# Recognition of a YecA family protein by a helical minibinder

Target, a YecA family protein from Gammaproteobacteria: MSDNTGKLTIQKPMSYSDLNSIILQKDAADSAAEVHGIAVAMLCLNKNTEASDWINEAFAEGPSLLQEDKVELNDLFEQTKELMESDEFVFDLLLPDEDEVLALRCTALMQWCQGFLFGMGRVQTSSEWPGDVDEVLKDIIEFTKLDFDLEEEDIEEAENNLVEIQEYLRAAVMLIRSELNPAVEHSTVH

Starting binder, 92 residues: SLEERLLIRIRKFIMGYFQSERLATLEEEEFDEYEEEIKEEFDELYEEIEEESDDPKFLKELKRFGIKFEVVELFQRRRFKVLLAERREREQ

Computed backbone of the complex, before any changes:
């Protein structure tokens, strides 16, 4: 028996390749990873951020987006929001597939961090970040400075380091979002 | 599958510690004991799960959970220090 889950198109995650095609076609940023990092930062700062806010922020200086592309970007944003809200620790970064060359994956991870920091910095004040957020952001800044030299002898070590940073970022996003819930929640330190 | 259920068990264990509210009320010695207890429980769970399969893809995924737990330990230590400092200020 069919059910109603199919009456609307079931939106599947936009792949890294699909988003990256839109980004490069519009000359909007360096990579899909960077643009996704911005979305995640905006959702950390305000869990009620709308997809239109992100699209306007990330594509402000580029050519107009096709309506079809806006629909796909909206769907990606809503999926990201849903995963970040999940209690199952299932949120993940939008990065090249694990089958891609390691150098490409490392570059994308650094670009994700750059996008995330850019998004966090648009509302940053001279005030200290609450809780542990300041220390976590300092760690993320250091990730953008890493040089992933991929010599043959060091590929396994580089893969391990990449995984460690990915897991750090997945947990960091959950922590930062929790600390920076809507201003009302954070203002009730009591 | 069995492997999927095992990965769900360890993920839920890690999330439980990440969301623990006990840090807000512990003293330094109590936190040290709590952290050690959690690590012992995690290590036992990890070893139990690791013995259930030799599949390389499963073991690779399990290793990611080991790394995730180490990250959560770091975050909870930092969180505890903040919570303890805030309590000390209120007591003054």
């Amino acid at each position: 028996m069919s059910d109603n889950t199919g009456k609307l198109t079931i939106q599947k995650p936009m792949s890294y390749s699909d988003l990256n095609s839109i980004i490069l076609q519009k000359d909007a940023a360096d990579s899909a990873a960077e643009v996704h990092g911005i979305a995640v930062a905006m959702l950390c700062l305000n869990k009620n951020t709308e997809a239109s806010d992100w699209i306007n922020e990330a594509f402000a200086e580029g050519p107009s987006l096709l309506q079809e592309d806006k629909v796909e970007l909206n769907d990606l944003f809503e999926q990201t929001k849903e995963l970040m809200e999940s209690d199952e620790f299932v949120f993940d970064l939008l990065l090249p597939d694990e089958d891609e060359v390691l150098a490409l994956r490392c570059t994308a991870l650094m670009q994700w961090c750059q996008g995330f920091l850019f998004g966090m910095g648009r509302v940053q004040t001279s005030s200290e970040w609450p809780g542990d957020v300041d220390e976590v952001l300092k760690d993320i800044i250091e990730f953008t400075k890493l040089d992933f030299d991929l010599e043959e002898e060091d590929i396994e070590e580089a893969e391990n380091n990449l995984v460690e940073i990915q897991e750090y970022l997945r947990a960091a996003v959950m922590l930062i979002r929790s600390e920076l819930n809507p201003a009302v929640e954070h203002s009730t330190v009591h | 599958s069995l492997e999927e259920r095992l990965l769900i068990r360890i993920r839920k264990f890690i999330m439980g510690y990440f969301q623990s509210e006990r840090l807000a009320t512990l003293e330094e010695e109590e936190f040290d004991e709590y952290e050690e207890e959690i690590k012992e429980e995690f290590d036992e769970l990890y070893e139990e799960i690791e013995e259930e399969s030799d599949d390389p893809k499963f073991l690779k995924e399990l290793k990611r959970f080991g790394i995730k737990f180490e990250v959560v330990e770091l975050f909870q230590r930092r969180r505890f220090k903040v919570l303890l400092a805030e309590r000390r200020e209120r007591e003054q």

The site combined a hydrophobic patch, including target Phe89, Tyr168, Ala171, Met174 and Leu175, with acidic residues such as Glu88, Glu98, Asp139 and Glu167 and the basic Arg170. The binder met it with helices 1 and 4.

All structures and outcomes here were computed, and none was measured. Each variant altered the binder and was compared with its parent, the best design so far, called the baseline.

## The hydrophobic patch and its charged border

Following Arg64→Ile and Leu74→Phe, the complex showed greatly impaired predicted binding. Binder Arg64 had formed salt bridges with target Glu98 and Glu167, whereas Leu74 had only grazed target Tyr168. Isoleucine cannot form such bridges, but the variant could not be placed reliably on the target, and neither change could be blamed alone.

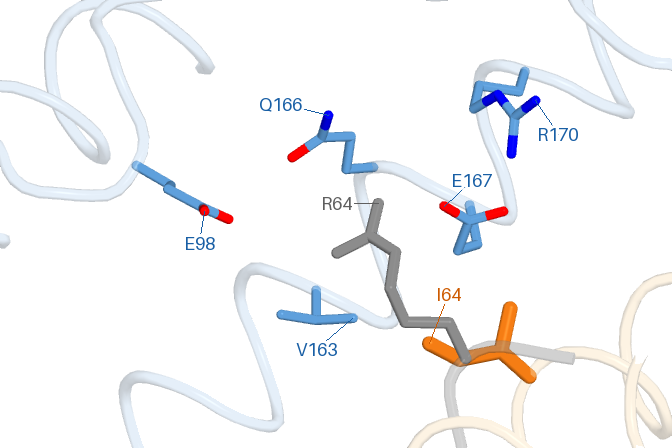
Arg64→Ile near target Glu98, Val163, Glu167 and Arg170, with the old side chain gray, the new one orange and target residues blue. Throughout, dashed lines are the polar contacts of just the one model drawn; the text counts only contacts that most of the models share.

Against the target, Arg11→Tyr with Leu74→Val made for a far worse predicted binder. Binder Arg11 had held target Glu88 through both a salt bridge and a hydrogen bond to its backbone, while lying against Phe89 and Val90. Losing the positive charge may have loosened this loop contact, although no dependable model of the complex emerged.

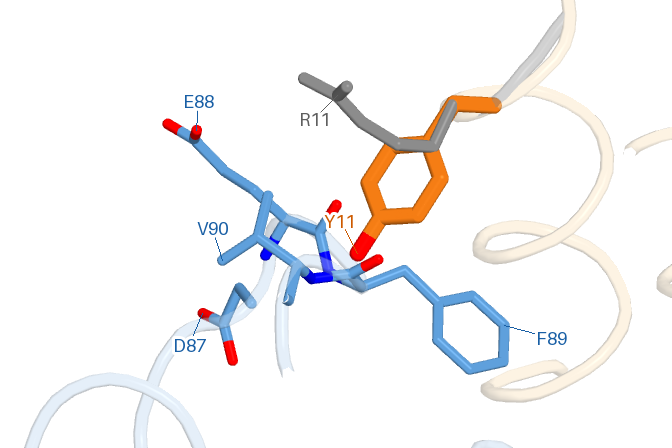
Arg11→Tyr, overlaid on the baseline pose, beside target Glu88, Phe89 and Val90.

For Lys68→Ile with Phe75→Tyr, the prediction was much weaker binding, so the starting design remained the baseline. Binder Lys68 had paired with target Glu167, and Phe75 had nestled among target Tyr168, Ala171, Ala172 and Leu175. Burying a hydroxyl there could be costly, but the variant's binding geometry was too uncertain to confirm this.

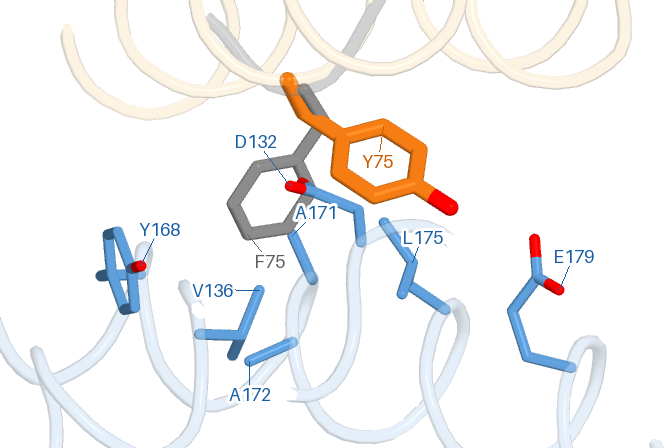
Phe75→Tyr, overlaid on the baseline pose, among target Tyr168, Ala171, Ala172 and Leu175.

Here Ile8→Arg and Lys68→Glu raised predicted binding sharply, and both entered the baseline. Binder Ile8 had made no steady contact, whereas Arg8 formed a salt bridge with target Glu88, as did binder Lys12. At position 68, lysine had paired with target Glu167 while facing the like charge of Arg170; glutamate reversed those relationships and still touched target Phe89. Binder Arg64 also exchanged target Glu98 for Asp92. The added pairing around Glu88 plausibly helped, but the two changes were not separated.

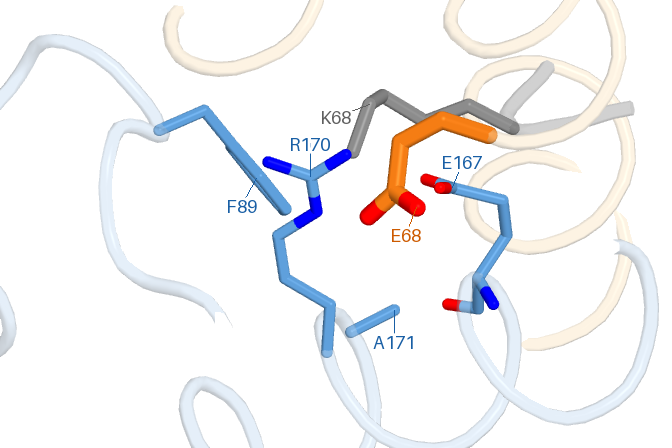
Lys68→Glu beside target Phe89, Glu167, Arg170 and Ala171.

The complex formed with the binder bearing Phe18→Tyr and Gln19→Asn was predicted to be far looser than the baseline complex. Binder Phe18 had rested against target Phe89, Met174 and Leu175, while Gln19 had no consistent partner. A polar hydroxyl may have suited that greasy surface poorly, though the variant yielded no trustworthy arrangement to inspect.

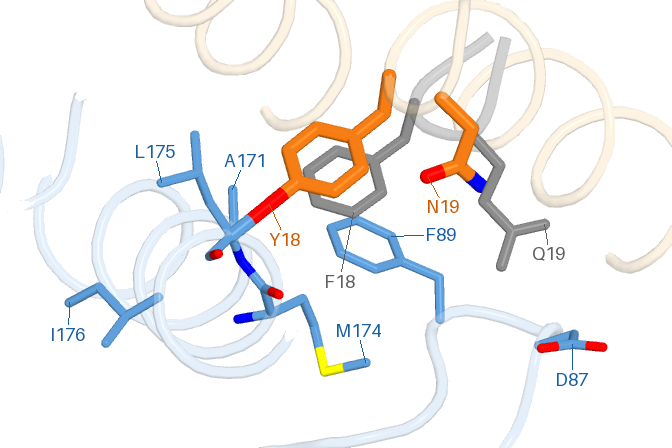
Phe18→Tyr and Gln19→Asn near target Asp87, Phe89, Met174 and Leu175.

## Helix 4 along target Tyr168 and the acidic flank

The Arg78→His form of the binder was predicted to grip the target far less tightly. Arginine had lain against target Glu135 and formed a salt bridge with Asp139; histidine instead hydrogen-bonded to target Asp132. Being shorter and mostly neutral, it probably could not replace arginine's reach to the acidic helix in this baseline.

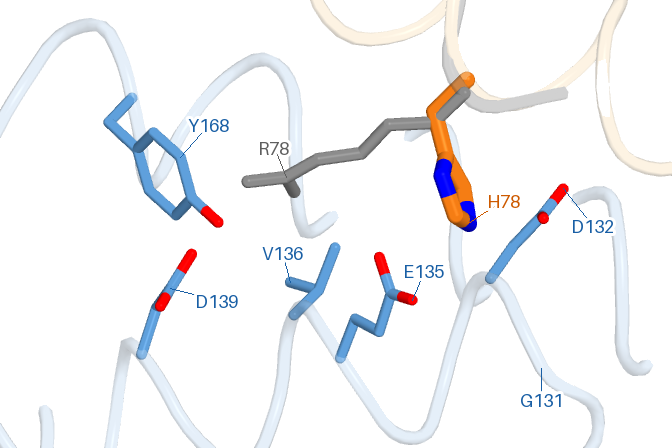
Arg78→His among target Asp132, Glu135, Asp139 and Tyr168.

Following Leu74→Tyr and Arg79→Asp, modelled binding was severely impaired. Binder Tyr74 made fuller contact with target Tyr168, but binder Val71 lost target Ala171. Arg79 had only brushed target Asp132 and Glu179, and aspartate found no steady partner. Placing a negative charge near those acids may have hurt, as may the shifted packing.

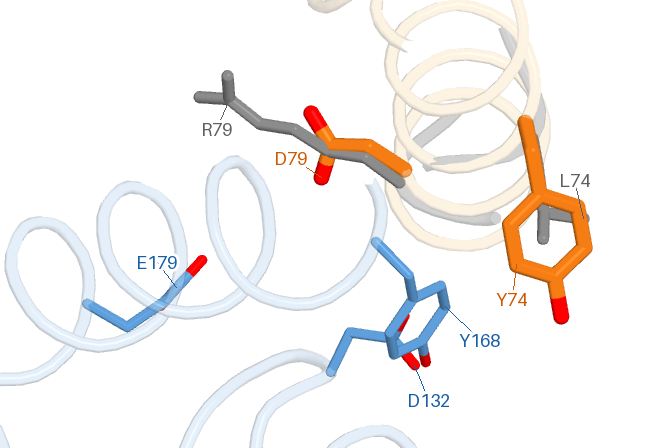
Leu74→Tyr and Arg79→Asp with target Asp132, Tyr168 and Glu179.

Arg11→Ile with Val71→Tyr made for a much poorer binder in the calculations. Binder Ile11 still touched target Glu88 but lacked the backbone hydrogen bond and the contacts with Phe89 and Val90. Nearby, binder Lys12 and Met15 lost target Glu88 and Asp87, respectively. The bulkier Tyr71 gained a hydrogen bond to target Glu164 and contact with Glu167, while giving up Ala171. Either the weakened loop contacts or the added bulk could have been responsible.

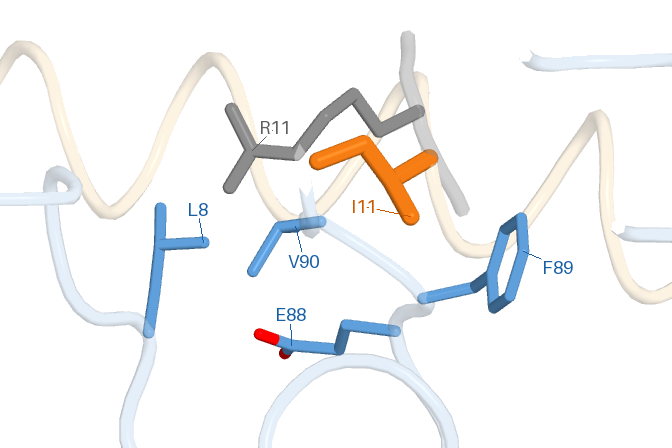
Arg11→Ile beside target Glu88, Phe89 and Val90.

For Ile67→Leu with Arg78→Gln, predicted binding was weakened, and the baseline again stood. Binder Leu67 touched target Glu164 and Glu167 just as isoleucine had, whereas Gln78 lost target Glu135 and Asp139. The contacts pointed to the missing salt bridge, without excluding an effect of leucine's different shape.

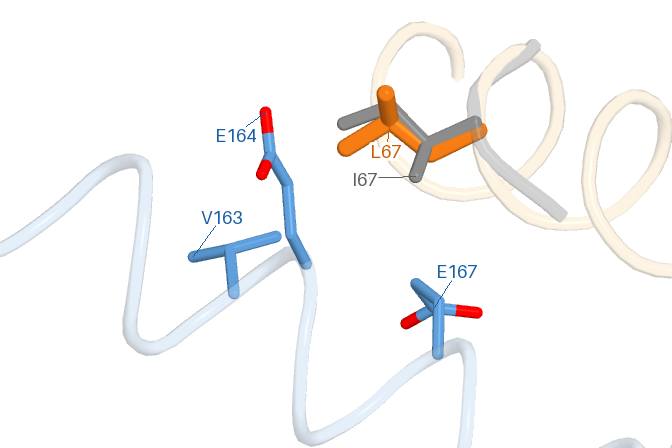
Ile67→Leu beside target Val163, Glu164 and Glu167.

Here Val82→Arg raised computed binding and was carried forward. Valine had scarcely reached target Asp132. Arginine lay against target Gly131 and Asp132 and formed salt bridges with Asp132 and Glu179, while binder Arg78 gained one with target Glu135. The benefit belonged to this single change, though it could have reflected length, charge or both.

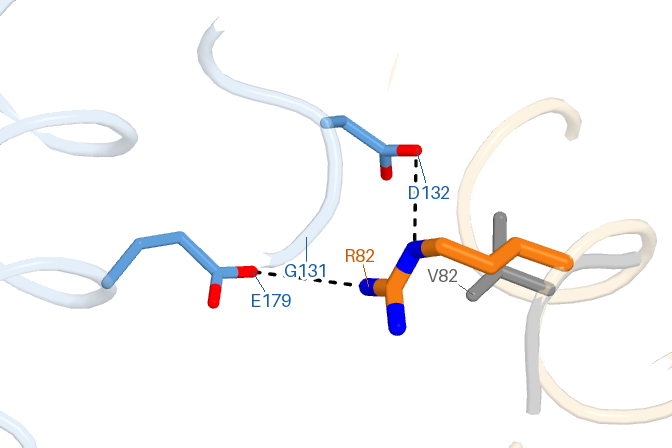
Val82→Arg near target Gly131, Asp132 and Glu179.

## Around target Arg170 and the Asp132 loop

The complex bearing Phe65→Met and Glu68→Leu in the binder was expected to be tighter, and both changes joined the baseline. Binder Met65 only skimmed target Arg170, against which phenylalanine had rested. Leu68 gave up glutamate's salt bridge to Arg170 and its hydrogen bond to the target Ala171 backbone, fitting instead against target Phe89, Glu167 and Arg170. Binder Arg11 lost a salt bridge to target Glu88. A neutral side chain between opposite target charges is repelled by neither, which may explain the gain, although Met65 could have contributed.

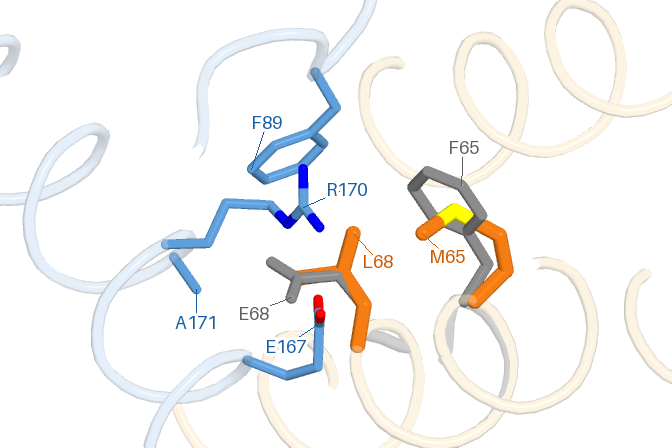
Phe65→Met and Glu68→Leu with target Phe89, Glu167, Arg170 and Ala171.

The form carrying Arg64→Glu and Arg78→Met gripped the target about as tightly in the prediction, and was not adopted. Binder position 64 lost salt bridges to target Asp92, Glu98 and Glu167 and now faced like charges. Met78 touched target Asp132 in place of arginine's bonds to Glu135, Asp139 and Tyr168. The contacts did not explain why such losses were tolerated, but neither arginine appeared indispensable in this setting.

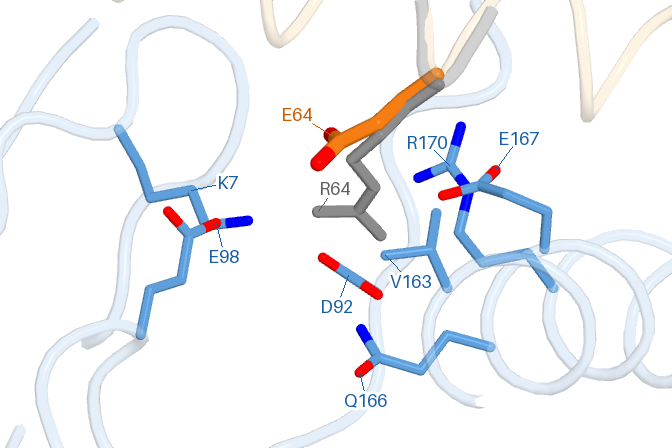
Arg64→Glu among target Asp92, Glu98, Glu167 and Arg170.

Following Met65→Gln, the complex showed essentially unchanged predicted binding, and methionine stayed. Both side chains made only glancing contact with target Arg170, suggesting a peripheral position. Binder Leu68 lost its own contact with that arginine at no evident cost.

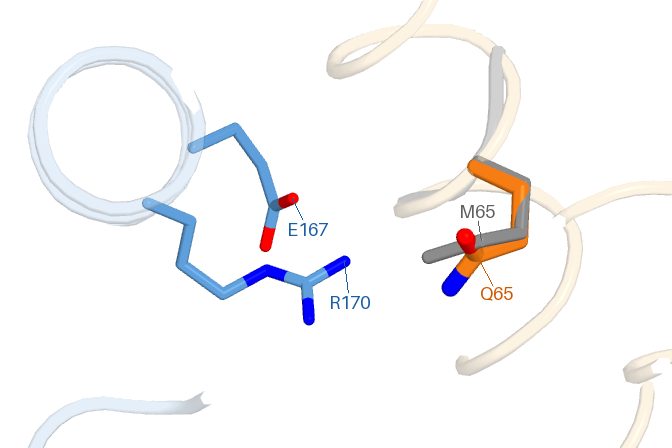
Met65→Gln beside target Glu167 and Arg170.

Against the target, Arg82→Met made for a roughly equivalent predicted binder, and the baseline kept arginine. Methionine retained contact with target Gly131 but lost both salt bridges, while binder Arg78 shifted from target Glu135 and Tyr168 to pair with Asp132. Reach may therefore have mattered more than charge at position 82, or Arg78 may have compensated.

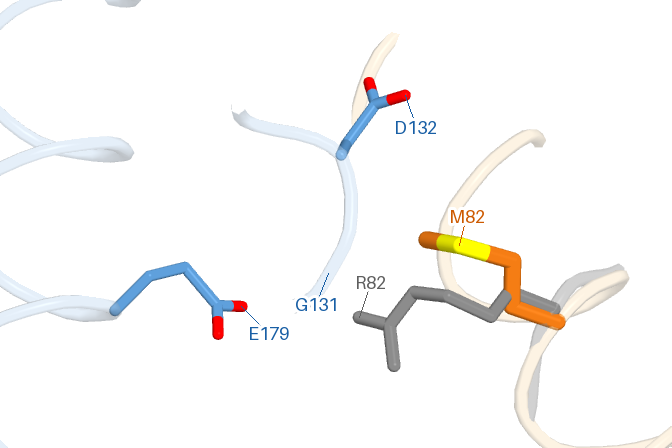
Arg82→Met near target Gly131, Asp132 and Glu179.

## The side chains surrounding target Phe89

For Ile14→Phe with Arg64→Leu, the computed verdict was greatly weakened binding. Binder Phe14 still touched target Phe89, but binder Arg11 and Val72 no longer did, and Gln19 lost its hydrogen bond to target Asp87. Leu64 gave up arginine's salt bridges and only grazed target Val163 and Glu167. Since an earlier variant had tolerated losing those bridges, crowding around Phe89 was a plausible cause, though it was not isolated.

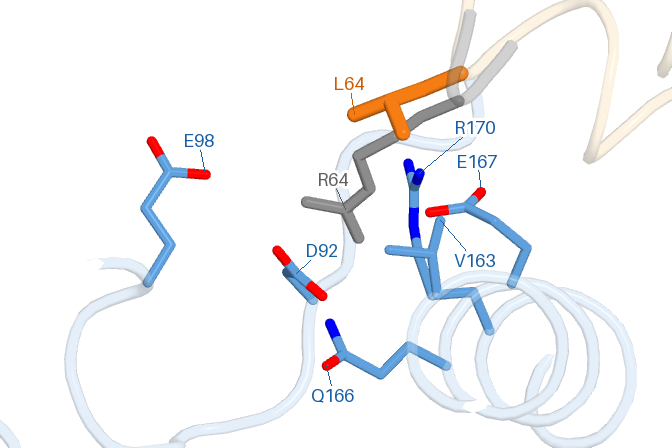
Arg64→Leu among target Asp92, Glu98, Val163 and Glu167.

Here Leu68→Ile lowered predicted binding, so leucine remained. Isoleucine kept contact with target Phe89 and Arg170 but traded Glu167 for Ala171, and binder Arg11 lost its hydrogen bond to the target Glu88 backbone. Because the two side chains are isomers, the difference probably lay in shape, with isoleucine branching closer to the helix.

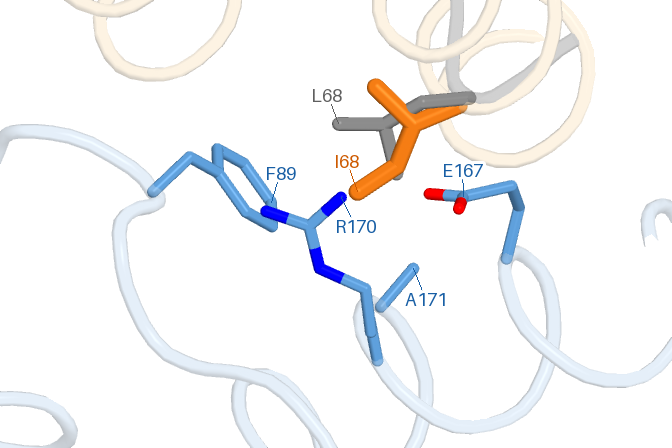
Leu68→Ile beside target Phe89, Glu167, Arg170 and Ala171.

## The interface as a whole

The best design carried Ile8→Arg, Phe65→Met, Lys68→Leu and Val82→Arg. It was predicted to bind far better than the starting design, with a confidently modelled interface.

Final binder: SLEERLLRRIRKFIMGYFQSERLATLEEEEFDEYEEEIKEEFDELYEEIEEESDDPKFLKELKRMGILFEVVELFQRRRFKRLLAERREREQ

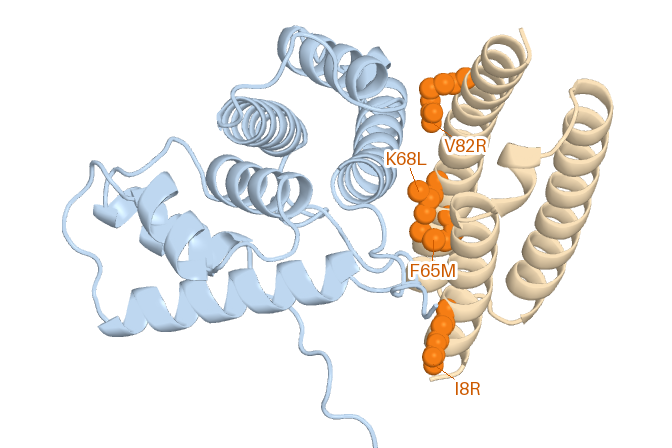
The final complex, with the target pale blue, the binder pale orange and side chains that differ from the start as orange spheres.

The predictions favored a closely fitted hydrophobic center. Binder Ile14, Met15, Phe18, Leu68 and Val72 surrounded target Phe89, while Val71 and Phe75 covered the surface around target Tyr168 and Ala171. Position 68 preferred leucine to isoleucine, whereas position 65 accepted methionine or glutamine.

Around that center they favored long, mostly positive side chains: binder Arg8, Arg11 and Lys12 at target Glu88, Arg78 toward target Asp139, and arginine or methionine at 82 reaching target Gly131. Salt bridges alone were an unreliable guide, since binder Arg64 and Arg78 could be replaced together with little predicted effect.

The clearest changes to avoid were histidine at binder position 78 and isoleucine at 68. The predictions also disfavored variants that replaced Arg11 or Leu74, placed a branched hydrophobic residue at 64 or an acid at 79, added aromatic bulk at 14 or 71, or put a hydroxyl on Phe18 or Phe75, although each of those warnings rested on paired changes.